Client: The target is small nuclear ribonucleoprotein Sm D2 from Saccharomyces cerevisiae.

Target sequence: MSSQIIDRPKHELSRAELEELEEFEFKHGPMSLINDAMVTRTPVIISLRNNHKIIARVKAFDRHCNMVLENVKELWTEKKGKNVINRERFISKLFLRGDSVIVVLKTPVE

Starting minibinder: SPFKERANYLLREVDELEKKVEASNHPDKEDFKDYLKEAKRILLKIKKYSPDEYEVSYPYLAYIRRQLNQ

Backbone model:
Amino acid sequence: MSSQIIDRPKHELSRAELEELEEFEFKHGPMSLINDAMVTRTPVIISLRNNHKIIARVKAFDRHCNMVLENVKELWTEKKGKNVINRERFISKLFLRGDSVIVVLKTPVE
Amino acid sequence: SPFKERANYLLREVDELEKKVEASNHPDKEDFKDYLKEAKRILLKIKKYSPDEYEVSYPYLAYIRRQLNQ
Repeated sequence: MSSQIIDRPKHELSRAELEELEEFEFKHGPMSLINDAMVTRTPVIISLRNNHKIIARVKAFDRHCNMVLENVKELWTEKKGKNVINRERFISKLFLRGDSVIVVLKTPVE
Repeated sequence: SPFKERANYLLREVDELEKKVEASNHPDKEDFKDYLKEAKRILLKIKKYSPDEYEVSYPYLAYIRRQLNQ
């Protein structure tokens, strides 16, 4: 399948092109990436709606992208007056609701 | 780069969904607008600063699309 279908607005696509795009999204959508990371034990970087990031291993997930995460490193920034402070904390296990997730990045295998 | 192509695709989807949300009367319209605004910001940042070998996924965009097609 050509990458041009991926780059075009969906309303410009034919029915056949929409079906092909749906297949691409299924193969490369959020569930496939998360499942691959869980199986290979590859850490994920998750950008959250609260402007936090987490780096974690996926232990389990469901079709709504609710996730059980472990070895979580949470990163965020805080403003104290004019200063921006980088914060982090470690969480051994975390249940993450899918509606908090904006994007998931899978790091390359080291 | 496959990573940049996927990021560009997701940004186009965000733009499309912003138009659909603005035209909709969905009860969660303002929440969807806020989510899409944050998603665009994060995707642009990832596209600009992330290495090409990263893979990206967008679980909540599919949910928003389903809500607007009803």

Consultant: All structures and effects on binding here are computed, so treat them as plausible estimates rather than measurements.

Client: In the first round, what does I46M/S57Y in the binder do to affinity?

Consultant: It leaves predicted affinity about the same. Ile46 in helix 2 becomes a flexible methionine, and Ser57 in the strand a bulky tyrosine. Neither design can be placed reliably on the target, so contacts explain nothing. The start remains the incumbent, our best design so far.

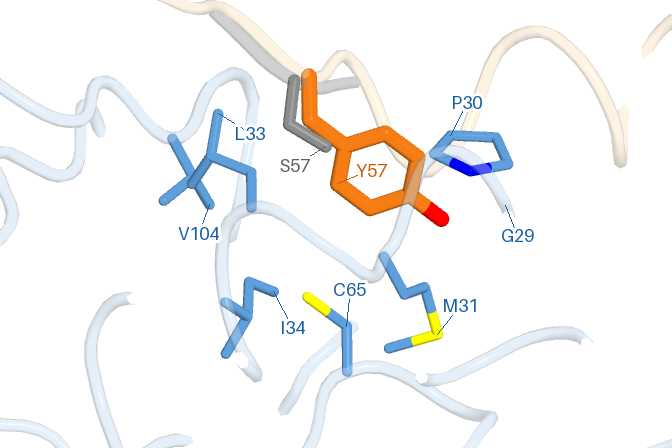
S57Y, with the old side chain gray, the new one orange, and target residues including Pro30, Leu33 and Val104 blue. The close-ups each come from a single predicted structure, whose polar contacts are dashed; the text follows the consensus of the predictions, so the two can differ.

Client: Would you keep E55V/R65W or drop it?

Consultant: Drop it; predicted binding suffers. Hydrophobic side chains replace the binder's charged Glu55 in the strand and Arg65 in helix 3. The placement is still uncertain, and neither substitution can be singled out.

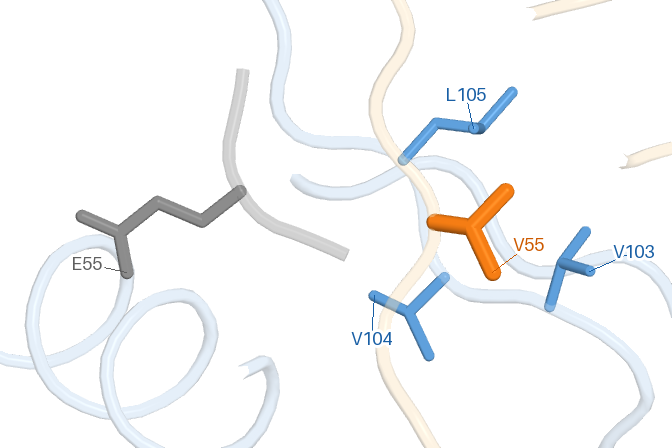
E55V near target Val103, Val104 and Leu105, with the old binder laid onto the new pose.

Client: Is P59K/Y60F expected to keep, gain or lose binding?

Consultant: It is likely to lose binding. Binder helix 3 trades a rigid proline for a charged lysine and loses the hydroxyl of Tyr60. Without a dependable model of the complex, the cause stays open.

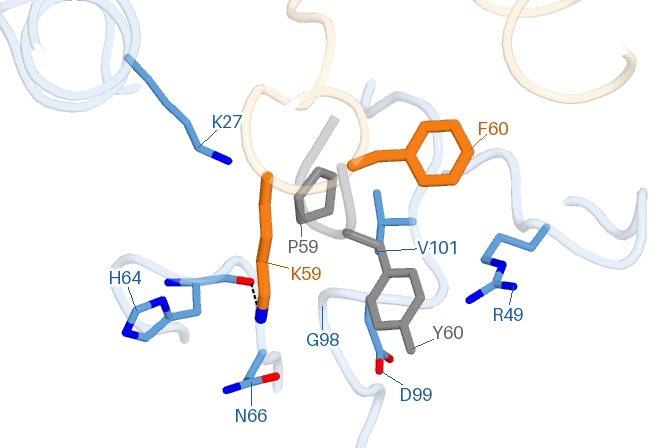
P59K/Y60F with target residues including Arg49, Asp99 and Val101.

Client: After Y35F, how well does the binder bind?

Consultant: Better than before, by prediction, so this becomes the incumbent. The binder now has a credible position, with Phe35 in helix 2 against target Arg49. Removing the hydroxyl may let the ring lie there without burying a polar group.

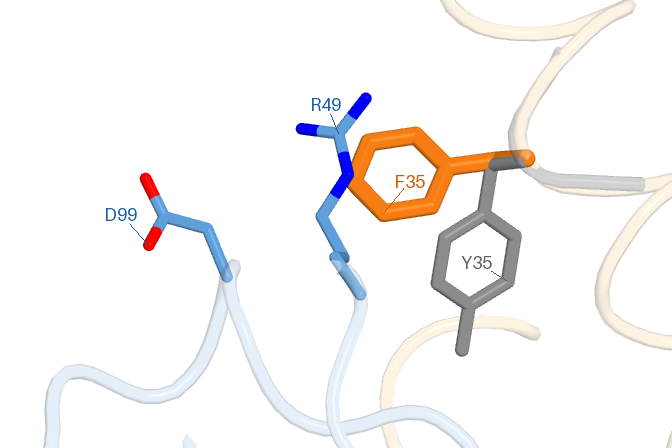
Y35F near target Arg49 and Asp99, with the old binder overlaid on the new pose.

Client: With E16R, does the binder become less sticky?

Consultant: No, it is predicted to be far stickier, and it takes over. In binder helix 1, Glu16 has no steady partner, whereas Arg16 lies against target Lys10 despite their like charges. Binder Glu13 gains a salt bridge to that lysine, and binder Asp31 a backbone hydrogen bond with target Arg49, while some packing against target Ile102 and Val103 goes. The benefit may come from this wider rearrangement.

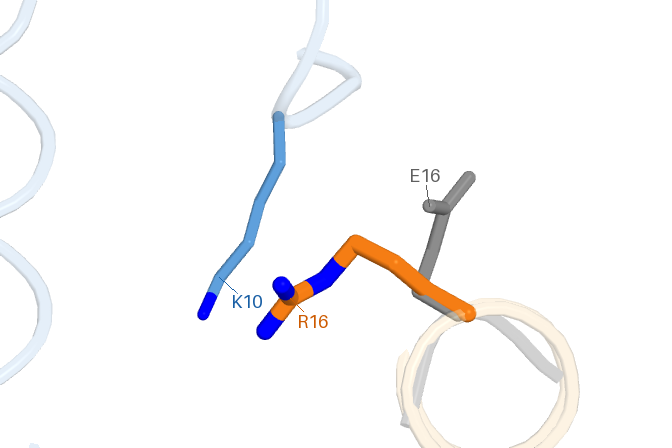
E16R beside target Lys10, with the old binder overlaid on the new pose.

Client: What does E53D/Y60R do to affinity?

Consultant: It probably reduces predicted affinity, so the incumbent stays. The binder's shortened loop residue 53 still meets target Pro108. Its Arg60 touches target Asp99, as Tyr60 does, but brings positive charge near target Arg49. Repulsion could contribute, as could lost packing against target Val101 and Ile45.

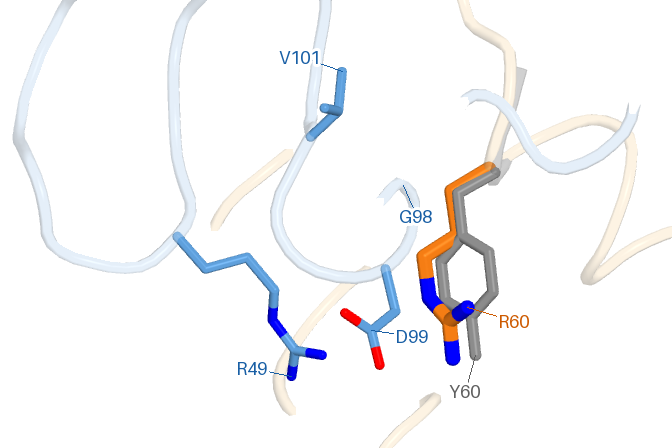
Y60R with target Arg49, Gly98, Asp99 and Val101.

Client: Would you keep Y9F or drop it?

Consultant: Drop it; modelled binding suffers greatly. Tyr9 in binder helix 1 rests against target Glu25 and hydrogen-bonds to it. Phenylalanine lacks the hydroxyl and finds no lasting contact, and binder Glu13 and Arg16 let go of target Lys10. The hydroxyl seems to help hold helix 1 in place in this design.

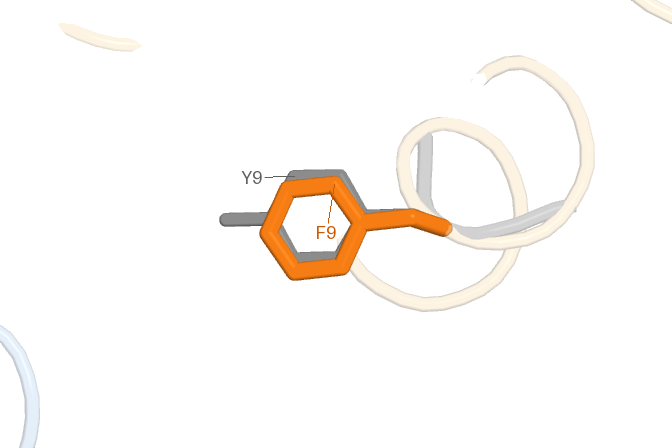
Y9F, with the old binder overlaid on the new pose and no target residue near enough to draw.

Client: Should Y9N/D34W keep, gain or lose binding?

Consultant: It is expected to lose a great deal. Binder Asn9 is polar but perhaps too short to reach target Glu25. In helix 2, Trp34 leans on target Arg49 but cannot replace the salt bridge from Asp34. Binder Glu13 again releases target Lys10. Either substitution could be responsible, and neither is kept.

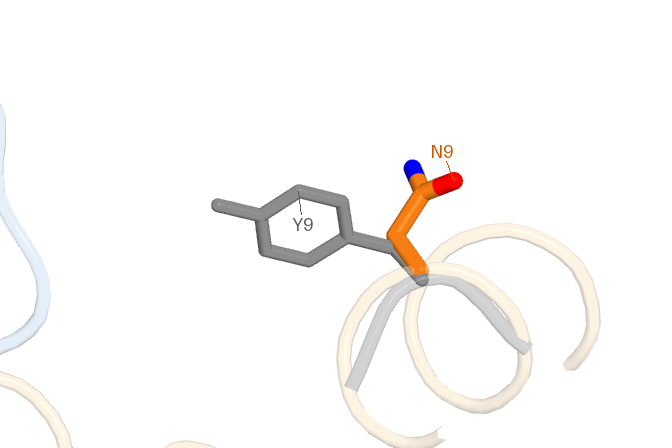
Y9N, with the old binder overlaid on the new pose and no target residue within drawing range.

Client: After Y54A/Y58S, how well does it bind?

Consultant: Better, in the prediction, making it the incumbent. Both are binder loop positions. Tyr54 lies against target Ile45, Leu105 and Thr107, while Ala54 only grazes that area. Tyr58 merely brushes the target, while Ser58 hydrogen-bonds to the backbone of target Ile102. Binder Ile42 and Leu43 regain target Val103, although the salt bridge to target Lys10 goes. Smaller side chains may let helix 2 settle closer, but the credit belongs to the pair.

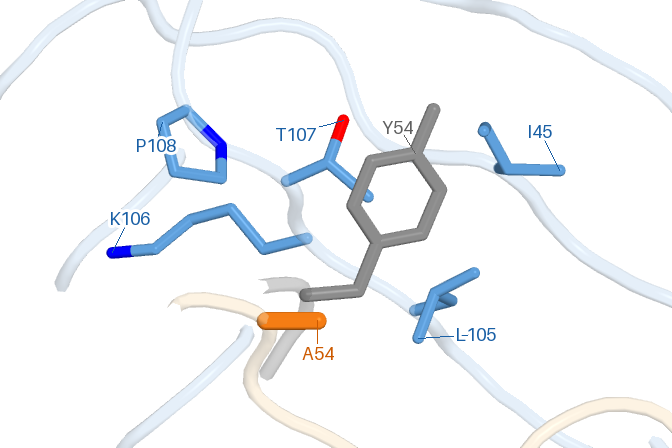
Y54A with target Ile45, Leu105, Lys106, Thr107 and Pro108.

Client: Does K19V/E53D make it less sticky?

Consultant: No, it is predicted to be about equally sticky, and the incumbent stays. Position 19 in binder helix 1 has no regular partner as lysine or valine, and either acid at 53 reaches target Pro108. New helix 1 contacts, including Tyr9 bonding to target Glu25, bring no evident benefit.

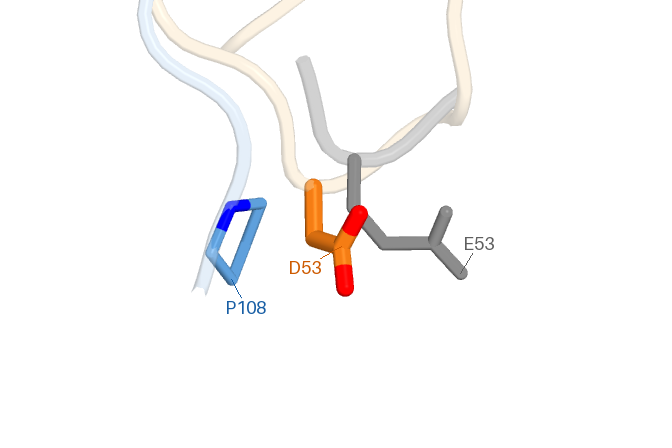
E53D beside target Pro108.

Client: What does E38Q do to affinity in this round?

Consultant: It leaves computed affinity about where it is. Glu38 in binder helix 2 skims target Asn51 and Ile102. The neutral Gln38 lies against target Arg49 and hydrogen-bonds to its backbone. The added contacts yield no clear gain, so Glu38 stays.

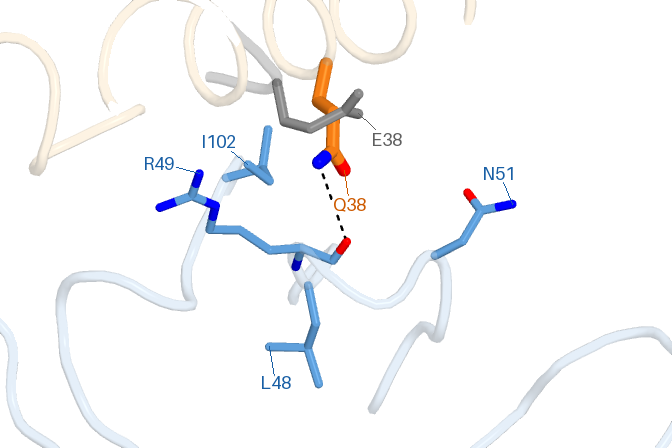
E38Q with target Leu48, Arg49, Asn51 and Ile102.

Client: Would you keep R6Y/R41M or drop it?

Consultant: Drop it; predicted binding suffers slightly. In binder helix 1, Arg6 touches target His28, while Tyr6 hydrogen-bonds to it and meets target Lys27. In helix 2, nonpolar Met41 gives up the hydrogen bond from Arg41 to target Asn51. That loss, or lost packing against target Pro30 and Leu105, may outweigh the gains.

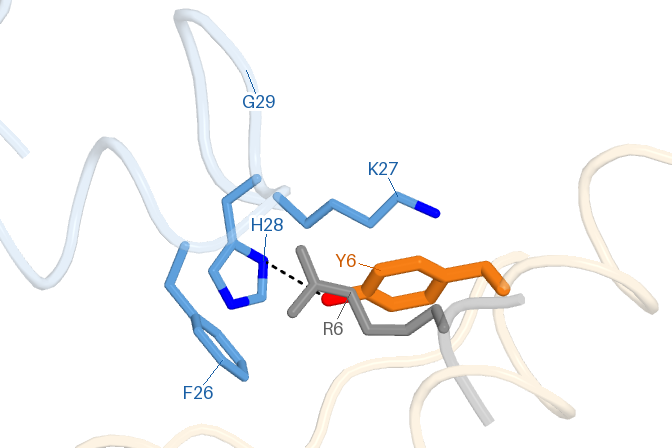
R6Y with target Phe26, Lys27, His28 and Gly29.

Client: Is K45D/Y60R expected to keep, gain or lose binding?

Consultant: It is expected to gain slightly, and becomes the incumbent. Position 45 in binder helix 2 has no stable target contact with either charge. Binder Arg60 again keeps the contact with target Asp99 while approaching target Arg49. Asp45 might offset the added positive charge, but the contacts don't explain the gain. Y60R has a different partner and background from its earlier round, so its own effect is unresolved.

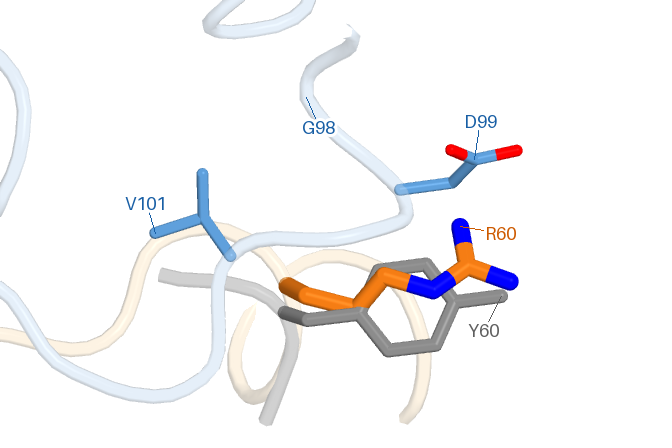
Y60R with target Gly98, Asp99 and Val101.

Client: After E53M/R60M, how well does it bind?

Consultant: Less well, by prediction, so both are discarded. Binder residue 53 moves from target Pro108 to Ile45, Leu105 and Thr107. Binder residue 60 leaves target Asp99 for Arg49 and Ile102, and pairs with the backbone of target Val101. Meanwhile, binder Asp31 loses its salt bridge to target Arg49, and binder Arg41 its bond to target Asn51. The new hydrophobic contacts may draw helix 2 out of position.

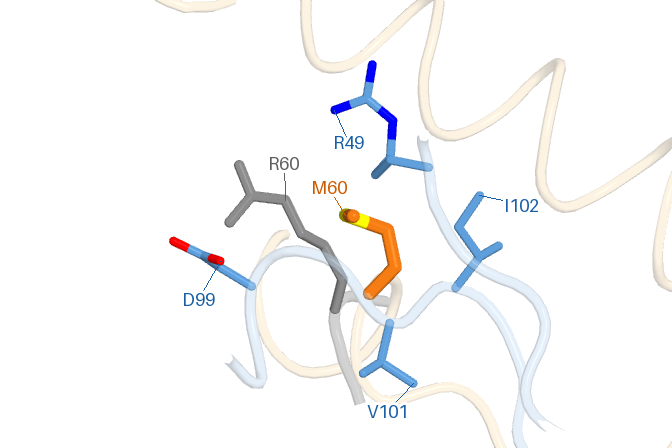
R60M near target Arg49, Asp99, Val101 and Ile102, with the old binder overlaid on the new pose.

Client: Does E38Q make the present incumbent less sticky?

Consultant: No, it is modelled as about equally sticky. Binder residue 38 exchanges contact with target Ile102 for contact with target Arg49, apparently an even trade. Glu38 again stays.

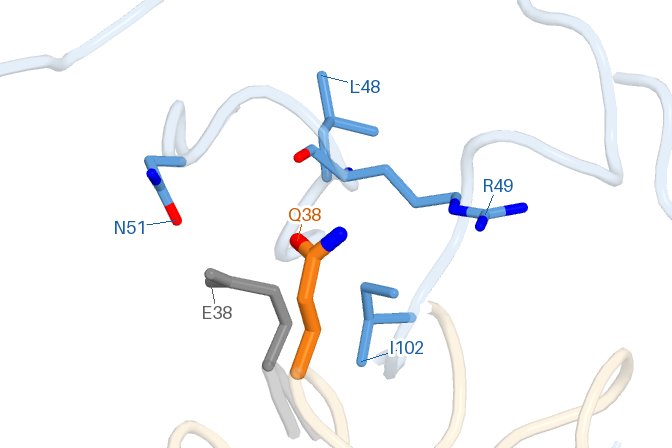
E38Q among target Leu48, Arg49, Asn51 and Ile102.

Client: What does R6F/S57A do to affinity?

Consultant: It leaves predicted affinity much the same, and the incumbent stands. Binder Arg6 has no persistent partner here, while Phe6 reaches target Phe24 and His28. Binder residue 57 shifts from target Leu33 to Pro30 but retains its main-chain hydrogen bond with target Val104. That bond needs no serine hydroxyl, which may be why alanine is tolerated.

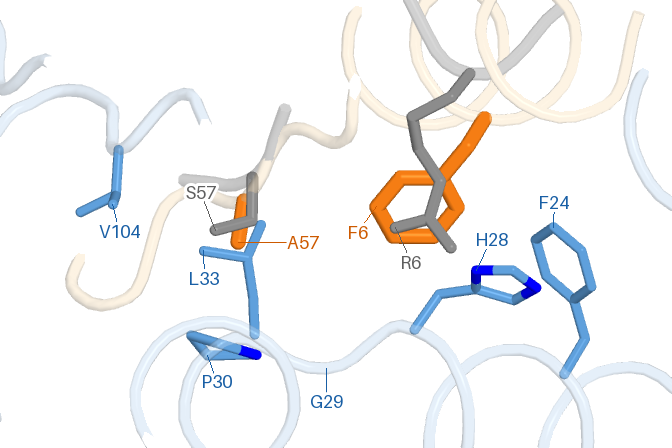
R6F/S57A with target residues including Phe24, His28, Pro30, Leu33 and Val104.

Client: Would you keep E38Q/A39I or drop it?

Consultant: Drop it; predicted binding suffers. In binder helix 2, Gln38 keeps the contact with target Ile102 and adds hydrogen bonds to target Asn51 and the backbone of Leu48 and Arg49. Binder Ile39 presses against target Ile102, which Ala39 hardly reaches. However, binder Asp31 loses its salt bridge, and packing against target Val103 and Leu33 is reduced, which may cost more.

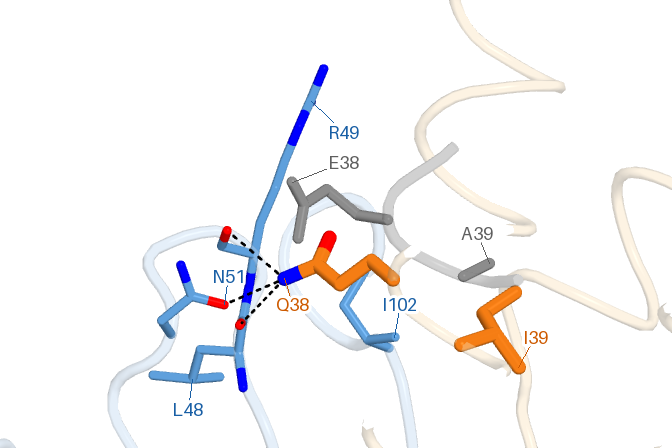
E38Q/A39I with target Leu48, Arg49, Asn51 and Ile102.

Client: Should A39I alone keep, gain or lose binding?

Consultant: It is expected to lose binding, so Ala39 stays. Binder Ile39 again makes fuller contact with target Ile102, while binder Asp31, Glu38 and Leu43 lose their interactions with target Arg49, Ile102 and Val103, respectively. The branched side chain may act as a wedge under helix 2. Since E38Q alone changes little, A39I probably explains the previous round too.

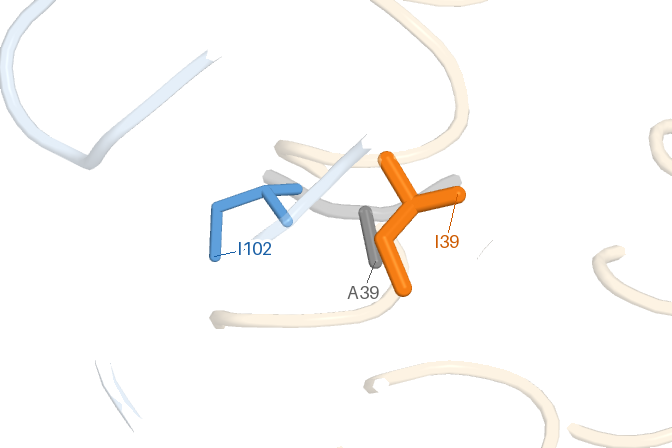
A39I beside target Ile102.

Client: Which design is best overall?

Consultant: The incumbent carrying E16R/Y35F/K45D/Y54A/Y58S/Y60R. It is predicted to bind far better than the start, with a confidently modelled interface.

Final sequence: SPFKERANYLLREVDRLEKKVEASNHPDKEDFKDFLKEAKRILLDIKKYSPDEAEVSSPRLAYIRRQLNQ

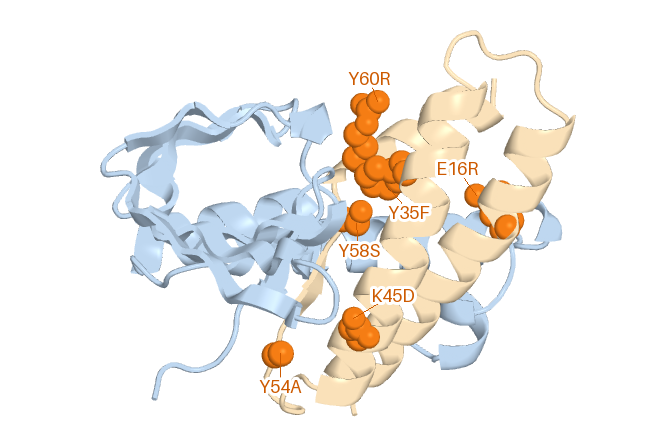
The whole final complex, with the target pale blue, the binder pale orange, and side chains that differ from the start as orange spheres.

Client: What does this target want from a binder?

Consultant: The predictions favor a hydrophobic face on binder helix 2, with Phe35, Ile42, Leu43 and Ile46 covering target Ile102, Val103 and Leu105. Phenylalanine does better than tyrosine at 35, and small alanine better than isoleucine at 39. At the rim, the binder's acidic Asp31 pairs with target Arg49, and its Arg41 hydrogen-bonds to target Asn51.

They also favor pairing along the target's strand. The backbones of binder Glu55 and Ser57 bond to target Lys106 and Val104, with Glu55 adding a salt bridge to that lysine. Small binder residues at 54 and 58 help together, and Ser58 reaches the backbone of target Ile102. Binder Pro59 nestles against target Pro30, Met31 and Cys65. In helix 1, arginine is preferred to glutamate at 16, and tyrosine to phenylalanine at 9, although neither position holds a steady contact in the final complex.

The predictions argue against bulk at 39 and, less directly because those substitutions come in pairs, against replacing Glu55 or Pro59. Above all, they disfavor adding local contacts at the expense of helix 2's hold on target Arg49, Asn51 and Val103.